Reading a nanobody interface with a RelE/ParE family toxin

The target is a bacterial toxin of the RelE/ParE family, from a type II toxin-antitoxin system.

Target sequence: MLRYRIAPLARADIRAILAHSNLTFGNLARLRYEALIVQAIRDIAAAPHRFGSVERPELRGWTYHLRHSRERVRVAGEAVHSPRHLLLYRLEPGVVGIVRVLHDAMDVEQHVSRDDSP

The binder is a 122-residue nanobody, starting as: EVQLVESGGGLVQPGGSLTLSCAASGFTFSSNDMAWYRQAPGKKRELVAGISSRGSADYMDSVKGRFTISRDNAKNSVYLQMNSLRAEDTAVYYCAALVYSSSSVAGFIEYWGQGTLVTVSS

In silico complex, binder last:
């Protein structure tokens, strides 16, 4: 299992996603979504080229949609119903770097151009 | 155009076995991820097993140890070996392909077969 690191912009993305989940659907939904994000990060750290990992040369990295980890995590007996986000990550020796967490309806070009960092 | 054709479904007793097959065409099979989903009556479609282009397999917890996904790139086919079948495995099983697309935010377009029915009944 590789180590993982979450970039500042990805941490901000996660905070915004969880705040929206809590406001819109309540604290239990937020806990479920948080557990799903954590599980997805662990899943790609365990196998960074797993089912659902897509190489994105235009983004200098890989994307992984949270739905592919949905069935491996439950909080209070329930999994997240319809995950709507993907992880953008880059691989370094021994480390998976989470660069952004993007909504699956977002304009990827707009967000990736501003987030072109090592 | 992408085509996915499932076969191998049928009626089987609890504890029995079936092998599902999916023949794929219209895309570069060896470069793309493949999956089996299922939908039981009154339930939402769920991922059963996925296999990456590199052969790494993922399973839902309830089928681990009983089901095996595999792929044959020479035959452009993906398989699901189902052993120790239970009544709760009764569903329509769908082959899916995650085909790379730069026009998709997720990085792929998901294509589906028509499904094959598996009925597990005593």
């Amino acid at each position: 299992m590789l180590r993982y690191r979450i970039a500042p912009l990805a941490r901000a993305d996660i905070r915004a996603i969880l705040a929206h989940s809590n406001l819109t659907f309540g604290n239990l939904a937020r806990l479920r979504y948080e557990a799903l994000i954590v599980q997805a990060i662990r899943d790609i750290a365990a196998a960074p080229h797993r089912f659902g990992s897509v190489e994105r040369p235009e983004l200098r990295g890989w994307t992984y949609h949270l739905r592919h980890s949905r069935e491996r995590v439950r909080v209070a007996g329930e999994a997240v119903h319809s995950p709507r986000h993907l992880l953008l990550y880059r691989l370094e020796p021994g480390v998976v770097g989470i660069v952004r967490v993007l909504h699956d309806a977002m304009d990827v070009e707009q967000h990736v151009s501003r987030d072109d960092s090592p | 155009e992408v085509q996915l054709v499932e076969s191998g479904g049928g009626l089987v007793q609890p504890g029995g076995s079936l092998t599902l097959s999916c023949a794929a065409s219209g895309f570069t099979f060896s470069s793309n991820d493949m999956a089996w989903y299922r939908q039981a009556p009154g339930k939402k479609r769920e991922l059963v097993a996925g296999i990456s282009s590199r052969g790494s397999a993922d399973y839902m917890d309830s089928v681990k140890g009983r089901f095996t996904i595999s792929r044959d790139n020479a035959k452009n086919s993906v398989y699901l070996q189902m052993n120790s079948l239970r009544a709760e495995d009764t569903a329509v099983y769908y082959c899916a392909a995650l085909v790379y697309s730069s026009s998709s935010v997720a990085g792929f377009i998901e294509y589906w077969g028509q499904g094959t029915l598996v009925t597990v009944s005593s």

Numbering runs sequentially along each chain, with no antibody scheme. The site on the target includes a loop from H49 to S53, strand residues V54 to R56, and a helix bearing R67 and H68. All structures and changes in binding here come from computation, and none has been checked by experiment.

Each mutant is made from the best design so far, called the incumbent, and compared with it. Mutations are always in the binder.

1. Problem: Is the V105W mutant predicted to bind more tightly or more loosely than the starting design? Solution: More loosely, so valine stays. Binder V105, in CDR3, makes a backbone hydrogen bond to target R56 and rests against target D104, M106 and V108. The mutant cannot be placed reliably, but tryptophan may be too bulky for a surface that suits compact valine.

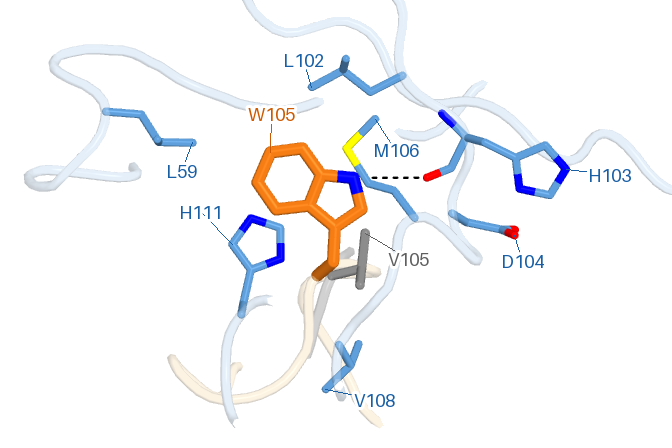
V105W near target D104, M106 and V108, with the old side chain gray, the new one orange and the target's residues blue. The close-ups each come from a single predicted structure, whose polar contacts are dashed; a bond that most other predictions lack is treated as absent in the text.

2. Problem: Which better describes the G50V and A106V double mutant, a stronger predicted binder than the incumbent or a weaker one? Solution: A far weaker one, and it is dropped. Binder G50 in CDR2 grazes target F51, while binder A106 in CDR3 brushes target V54, R56, T63 and H65. No dependable complex emerges for the mutant. Branched side chains may crowd these spots, though neither mutation can be blamed separately.

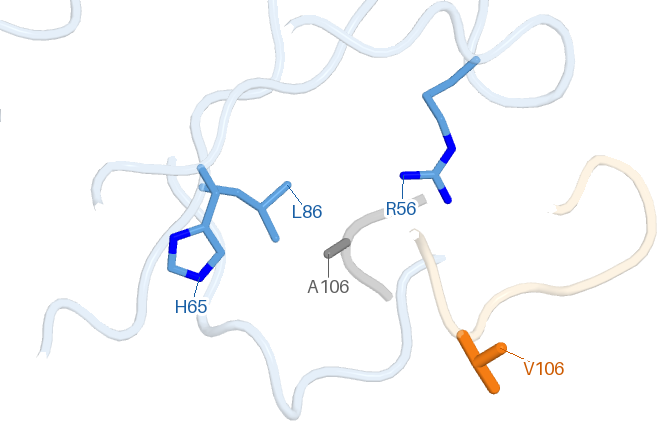
A106V laid onto the earlier design's pose, beside target R56, H65 and L86.

3. Problem: True or false: D33Q weakens predicted binding? Solution: False; it strengthens it, and this mutant becomes the incumbent. In CDR1, binder D33 lies against target F51 and hydrogen-bonds to the backbone of target G52. Glutamine keeps these contacts and also bonds to the backbone of target S53, probably because it is longer and can both donate and accept hydrogen bonds. Elsewhere, binder R54 gains a hydrogen bond to target H49 and binder D58 meets target F51, while binder V105 leaves target M106.

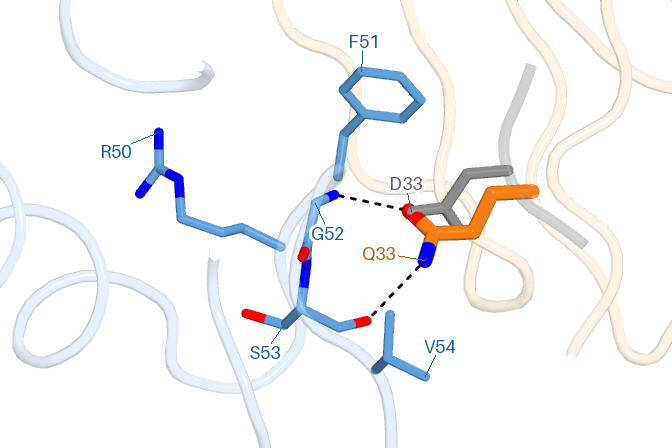
D33Q with target F51, G52 and S53.

4. Problem: Does Q33N bring about stronger predicted binding than the incumbent's? Solution: No, it weakens greatly, and glutamine is kept. Asparagine offers the same amide on a side chain one carbon shorter. Its placement is uncertain, but it may fall short of the target backbone at G52 and S53. Length is unlikely to be everything, since the equally short aspartate does reach target G52.

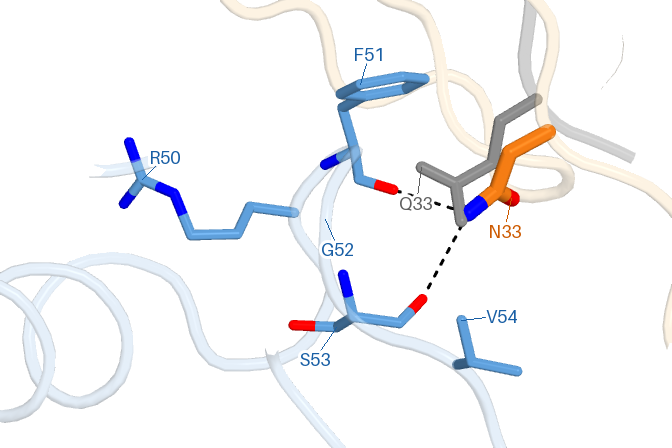
Q33N with target F51, G52 and S53.

5. Problem: Does S56V raise, lower or preserve computed binding? Solution: It roughly preserves it, so the incumbent stands. Binder S56 in CDR2 only skims target H49, R50 and F51, whereas valine settles against target R50. Binder S52 gains a hydrogen bond to the backbone of target H49, but binder E110 and F108 lose their contacts with target R67. The gains and losses may cancel.

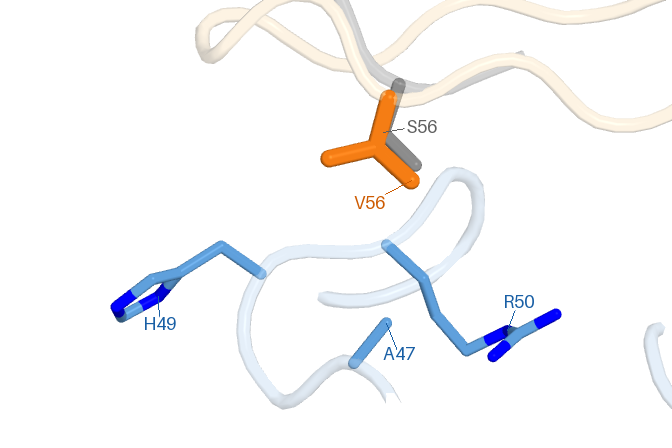
S56V beside target A47, H49 and R50.

6. Problem: Which way does predicted affinity move with S102R? Solution: It stays about level, and the mutation is not kept. Binder S102 in CDR3 touches target E58, and arginine retains that contact while adding a salt bridge to target E109. The cost of immobilizing a long side chain and removing its water may offset the new attraction.

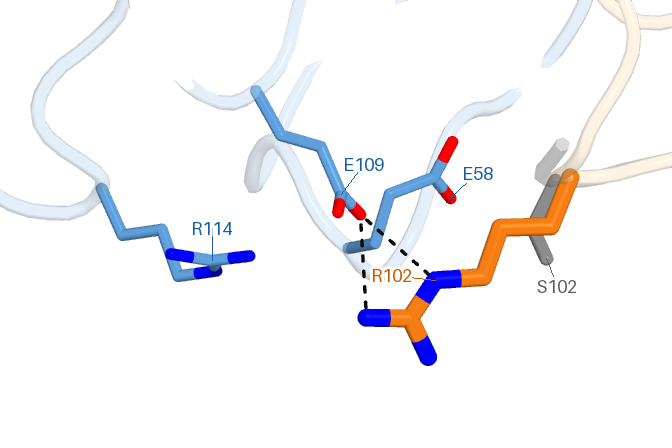
S102R with target E58, E109 and R114.

7. Problem: Is the D58N mutant expected to hold the target more tightly or more loosely than the incumbent? Solution: More loosely, so aspartate remains. Binder D58 in CDR2 forms a salt bridge with target R50 and leans on target F51. Asparagine, similar in shape but neutral, merely rests against target R50. Despite new framework contacts with target E71 and R72, binder Y100 loses its hydrogen bond to target E58, and binder F108 parts from target V54 and R67. The negative charge seems to help anchor the binder.

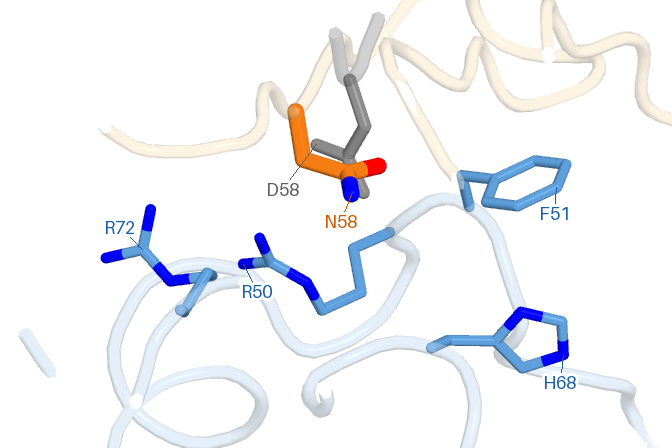
D58N with target R50, F51, H68 and R72.

8. Problem: Is G50K better described as a stronger or a weaker binder in the model? Solution: A much weaker one, and it is set aside. Binder G50 has no side chain and lies just within reach of target F51. The mutant has no trustworthy arrangement, but lysine would plausibly force a charge against that aromatic ring, near the positive target R50.

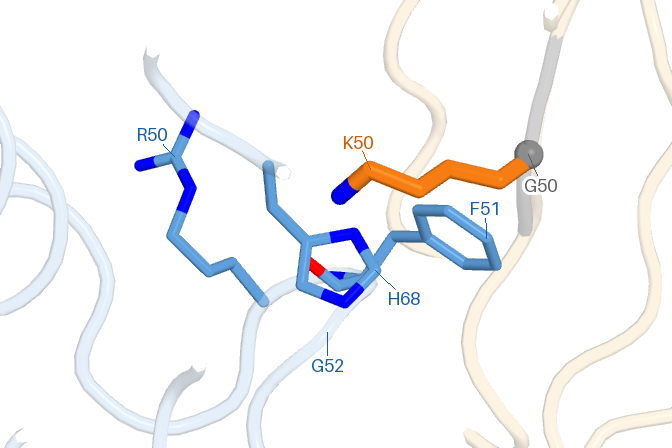
G50K laid onto the earlier design's pose, near target R50, F51, G52 and H68.

9. Problem: True or false: F108Y makes a weaker predicted binder? Solution: False, it makes a stronger one, which becomes the incumbent. Binder F108 in CDR3 sits against target V54 and R67. Tyrosine preserves that packing and adds hydrogen bonds to target R67 and H68. Its hydroxyl probably helps because the ring already lies beside polar partners on the helix.

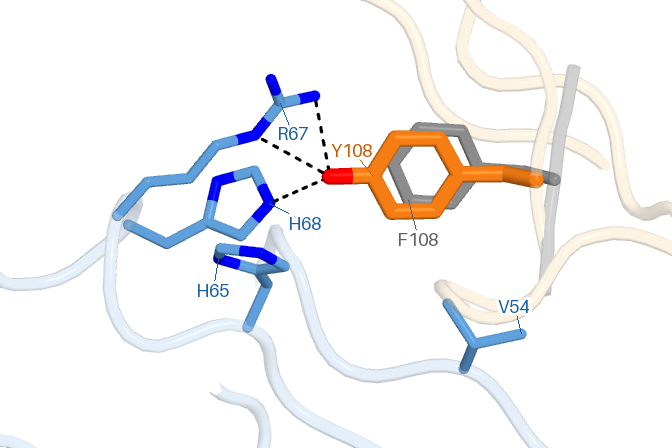
F108Y with target V54, H65, R67 and H68.

10. Problem: Does G107L lead to stronger computed binding? Solution: No, it weakens sharply, and glycine stays. Binder G107 in CDR3 makes only glancing contact with target V54 and R56. With no reliable structure for the mutant, the cause is open: leucine may collide with the target strand, or the loop may need glycine's backbone freedom.

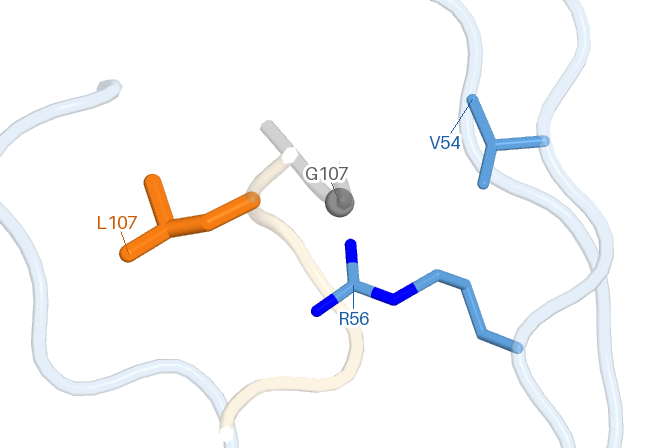
G107L laid onto the earlier design's pose, beside target V54 and R56.

11. Problem: With binder Y108 now in place, does S56V raise, lower or preserve predicted binding? Solution: It again preserves it, and the incumbent is unchanged. Valine replaces serine's faint touch on target H49 and R50 with firmer packing against R50. That small hydrophobic contact appears insufficient alone.

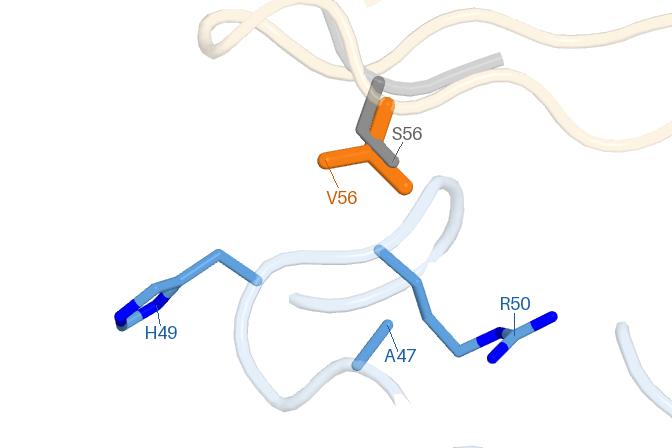
S56V near target A47, H49 and R50.

12. Problem: In which direction does predicted affinity move with I51L and S56V together? Solution: Upward, and both pass into the new incumbent. Binder position 51, in CDR2, scarcely meets target F51 as either isoleucine or leucine, but binder V56 now lies against target H49 as well as R50. Binder S52 also packs against target R50, and binder R54 trades its hydrogen bond to target H49 for a salt bridge with target E55. Since S56V alone changes little, leucine may help by repositioning CDR2. I51L is not tried alone, so whether it needs the valine is unknown.

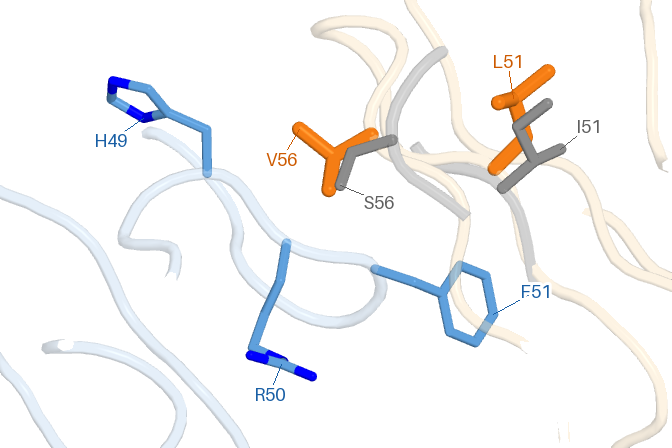
I51L and S56V with target H49, R50 and F51.

13. Problem: Is the G50Y and S52D double mutant predicted to bind more tightly or more loosely? Solution: More loosely, so neither mutation is kept. In place of glycine's slight contact, tyrosine packs against target R50 and F51, so a large residue can be accommodated here. However, binder S52's hydrogen bond to the backbone of target H49 and its contact with target R50 give way to aspartate simply resting on H49. Binder L47 also leaves target F51, and binder R54 loses its salt bridge with target E55. Either mutation could be responsible.

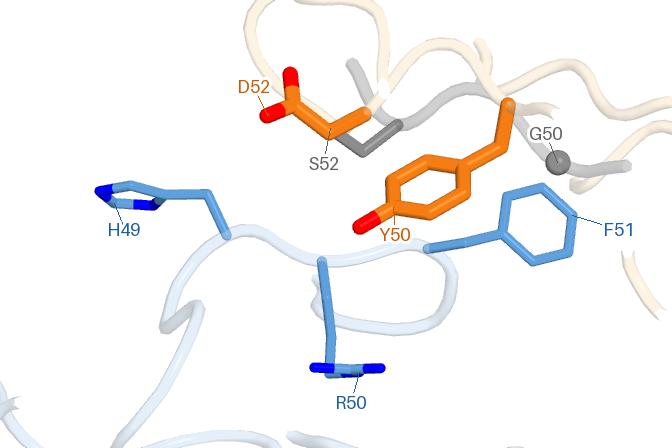
G50Y and S52D with target H49, R50 and F51.

14. Problem: Which describes S102R on the present incumbent, a stronger predicted binder or a weaker one? Solution: Neither; it is about equivalent, and serine stays. Binder S102 lightly brushes target R56 and E58, while arginine packs against target E58 and pairs with target E109. Once more, the added salt bridge seems to bring little net benefit.

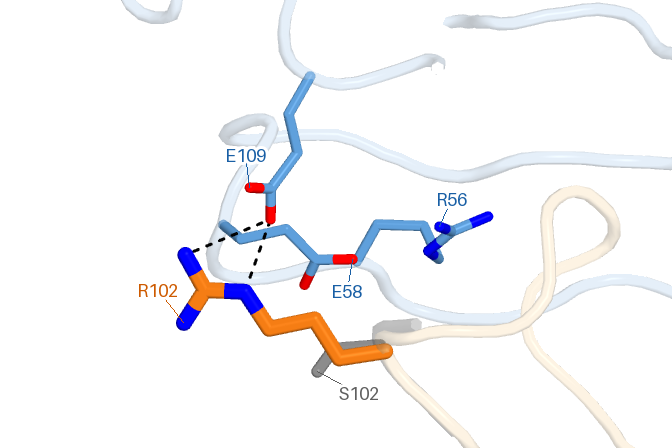
S102R beside target R56, E58 and E109.

15. Problem: True or false: D58Y weakens modelled binding? Solution: True, and the incumbent holds. Tyrosine gives up aspartate's salt bridge with target R50 and only grazes target F51. Taken with D58N, this suggests that binder position 58 needs its charge, since neither a small amide nor a large ring replaces it.

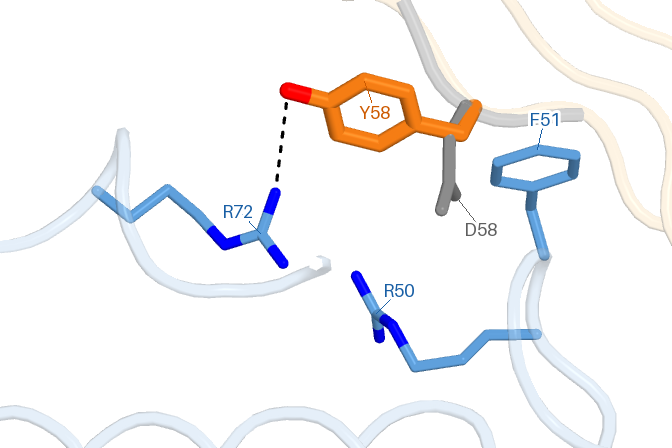
D58Y with target R50, F51 and R72.

16. Problem: Do Q33L and G107V together bring about stronger predicted binding? Solution: No, it becomes far weaker, and both are discarded. The model finds no convincing placement for this mutant. Leucine's side chain cannot make glutamine's hydrogen bonds to target G52 and S53, and valine adds bulk where glycine skims target V54 and R56. Both explanations are plausible, but their shares cannot be separated.

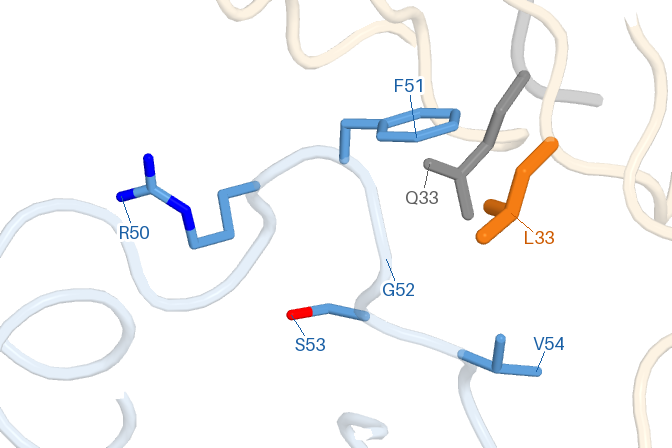
Q33L with target F51, G52 and S53.

The best design overall is mutant 12, which carries D33Q, I51L, S56V and F108Y and is predicted to bind far better than the start.

Final sequence: EVQLVESGGGLVQPGGSLTLSCAASGFTFSSNQMAWYRQAPGKKRELVAGLSSRGVADYMDSVKGRFTISRDNAKNSVYLQMNSLRAEDTAVYYCAALVYSSSSVAGYIEYWGQGTLVTVSS

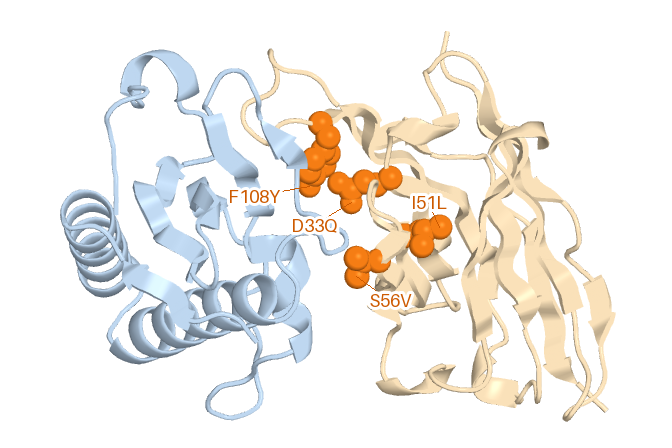
The whole final complex, with the target pale blue, the binder pale orange and side chains that differ from the start as orange spheres.

What does this target want from a binder? At its loop, the predictions favor surrounding target F51 with the nonpolar binder residues A35, L47 and L98. They favor glutamine at binder position 33 to reach the loop's backbone, and a negative charge at binder position 58 to pair with target R50. Binder L51 and V56 are favored as a pair, in a CDR2 where S52 hydrogen-bonds to target H49 and binder R54 pairs with target E55.

Along the strands and helix, the predictions favor compact valine at binder position 105 and tyrosine at 108, whose ring covers target V54 while it hydrogen-bonds to target R67 and H68. Binder Y100 adds aromatic packing, and binder E110 supplies a salt bridge to target R67. The predictions also favor leaving binder G50 and G107 alone and, less certainly, A106, since a light contact need not mean room to grow. They argue against shortening binder Q33 or neutralizing binder D58, and they give no reward for arginine at binder position 102.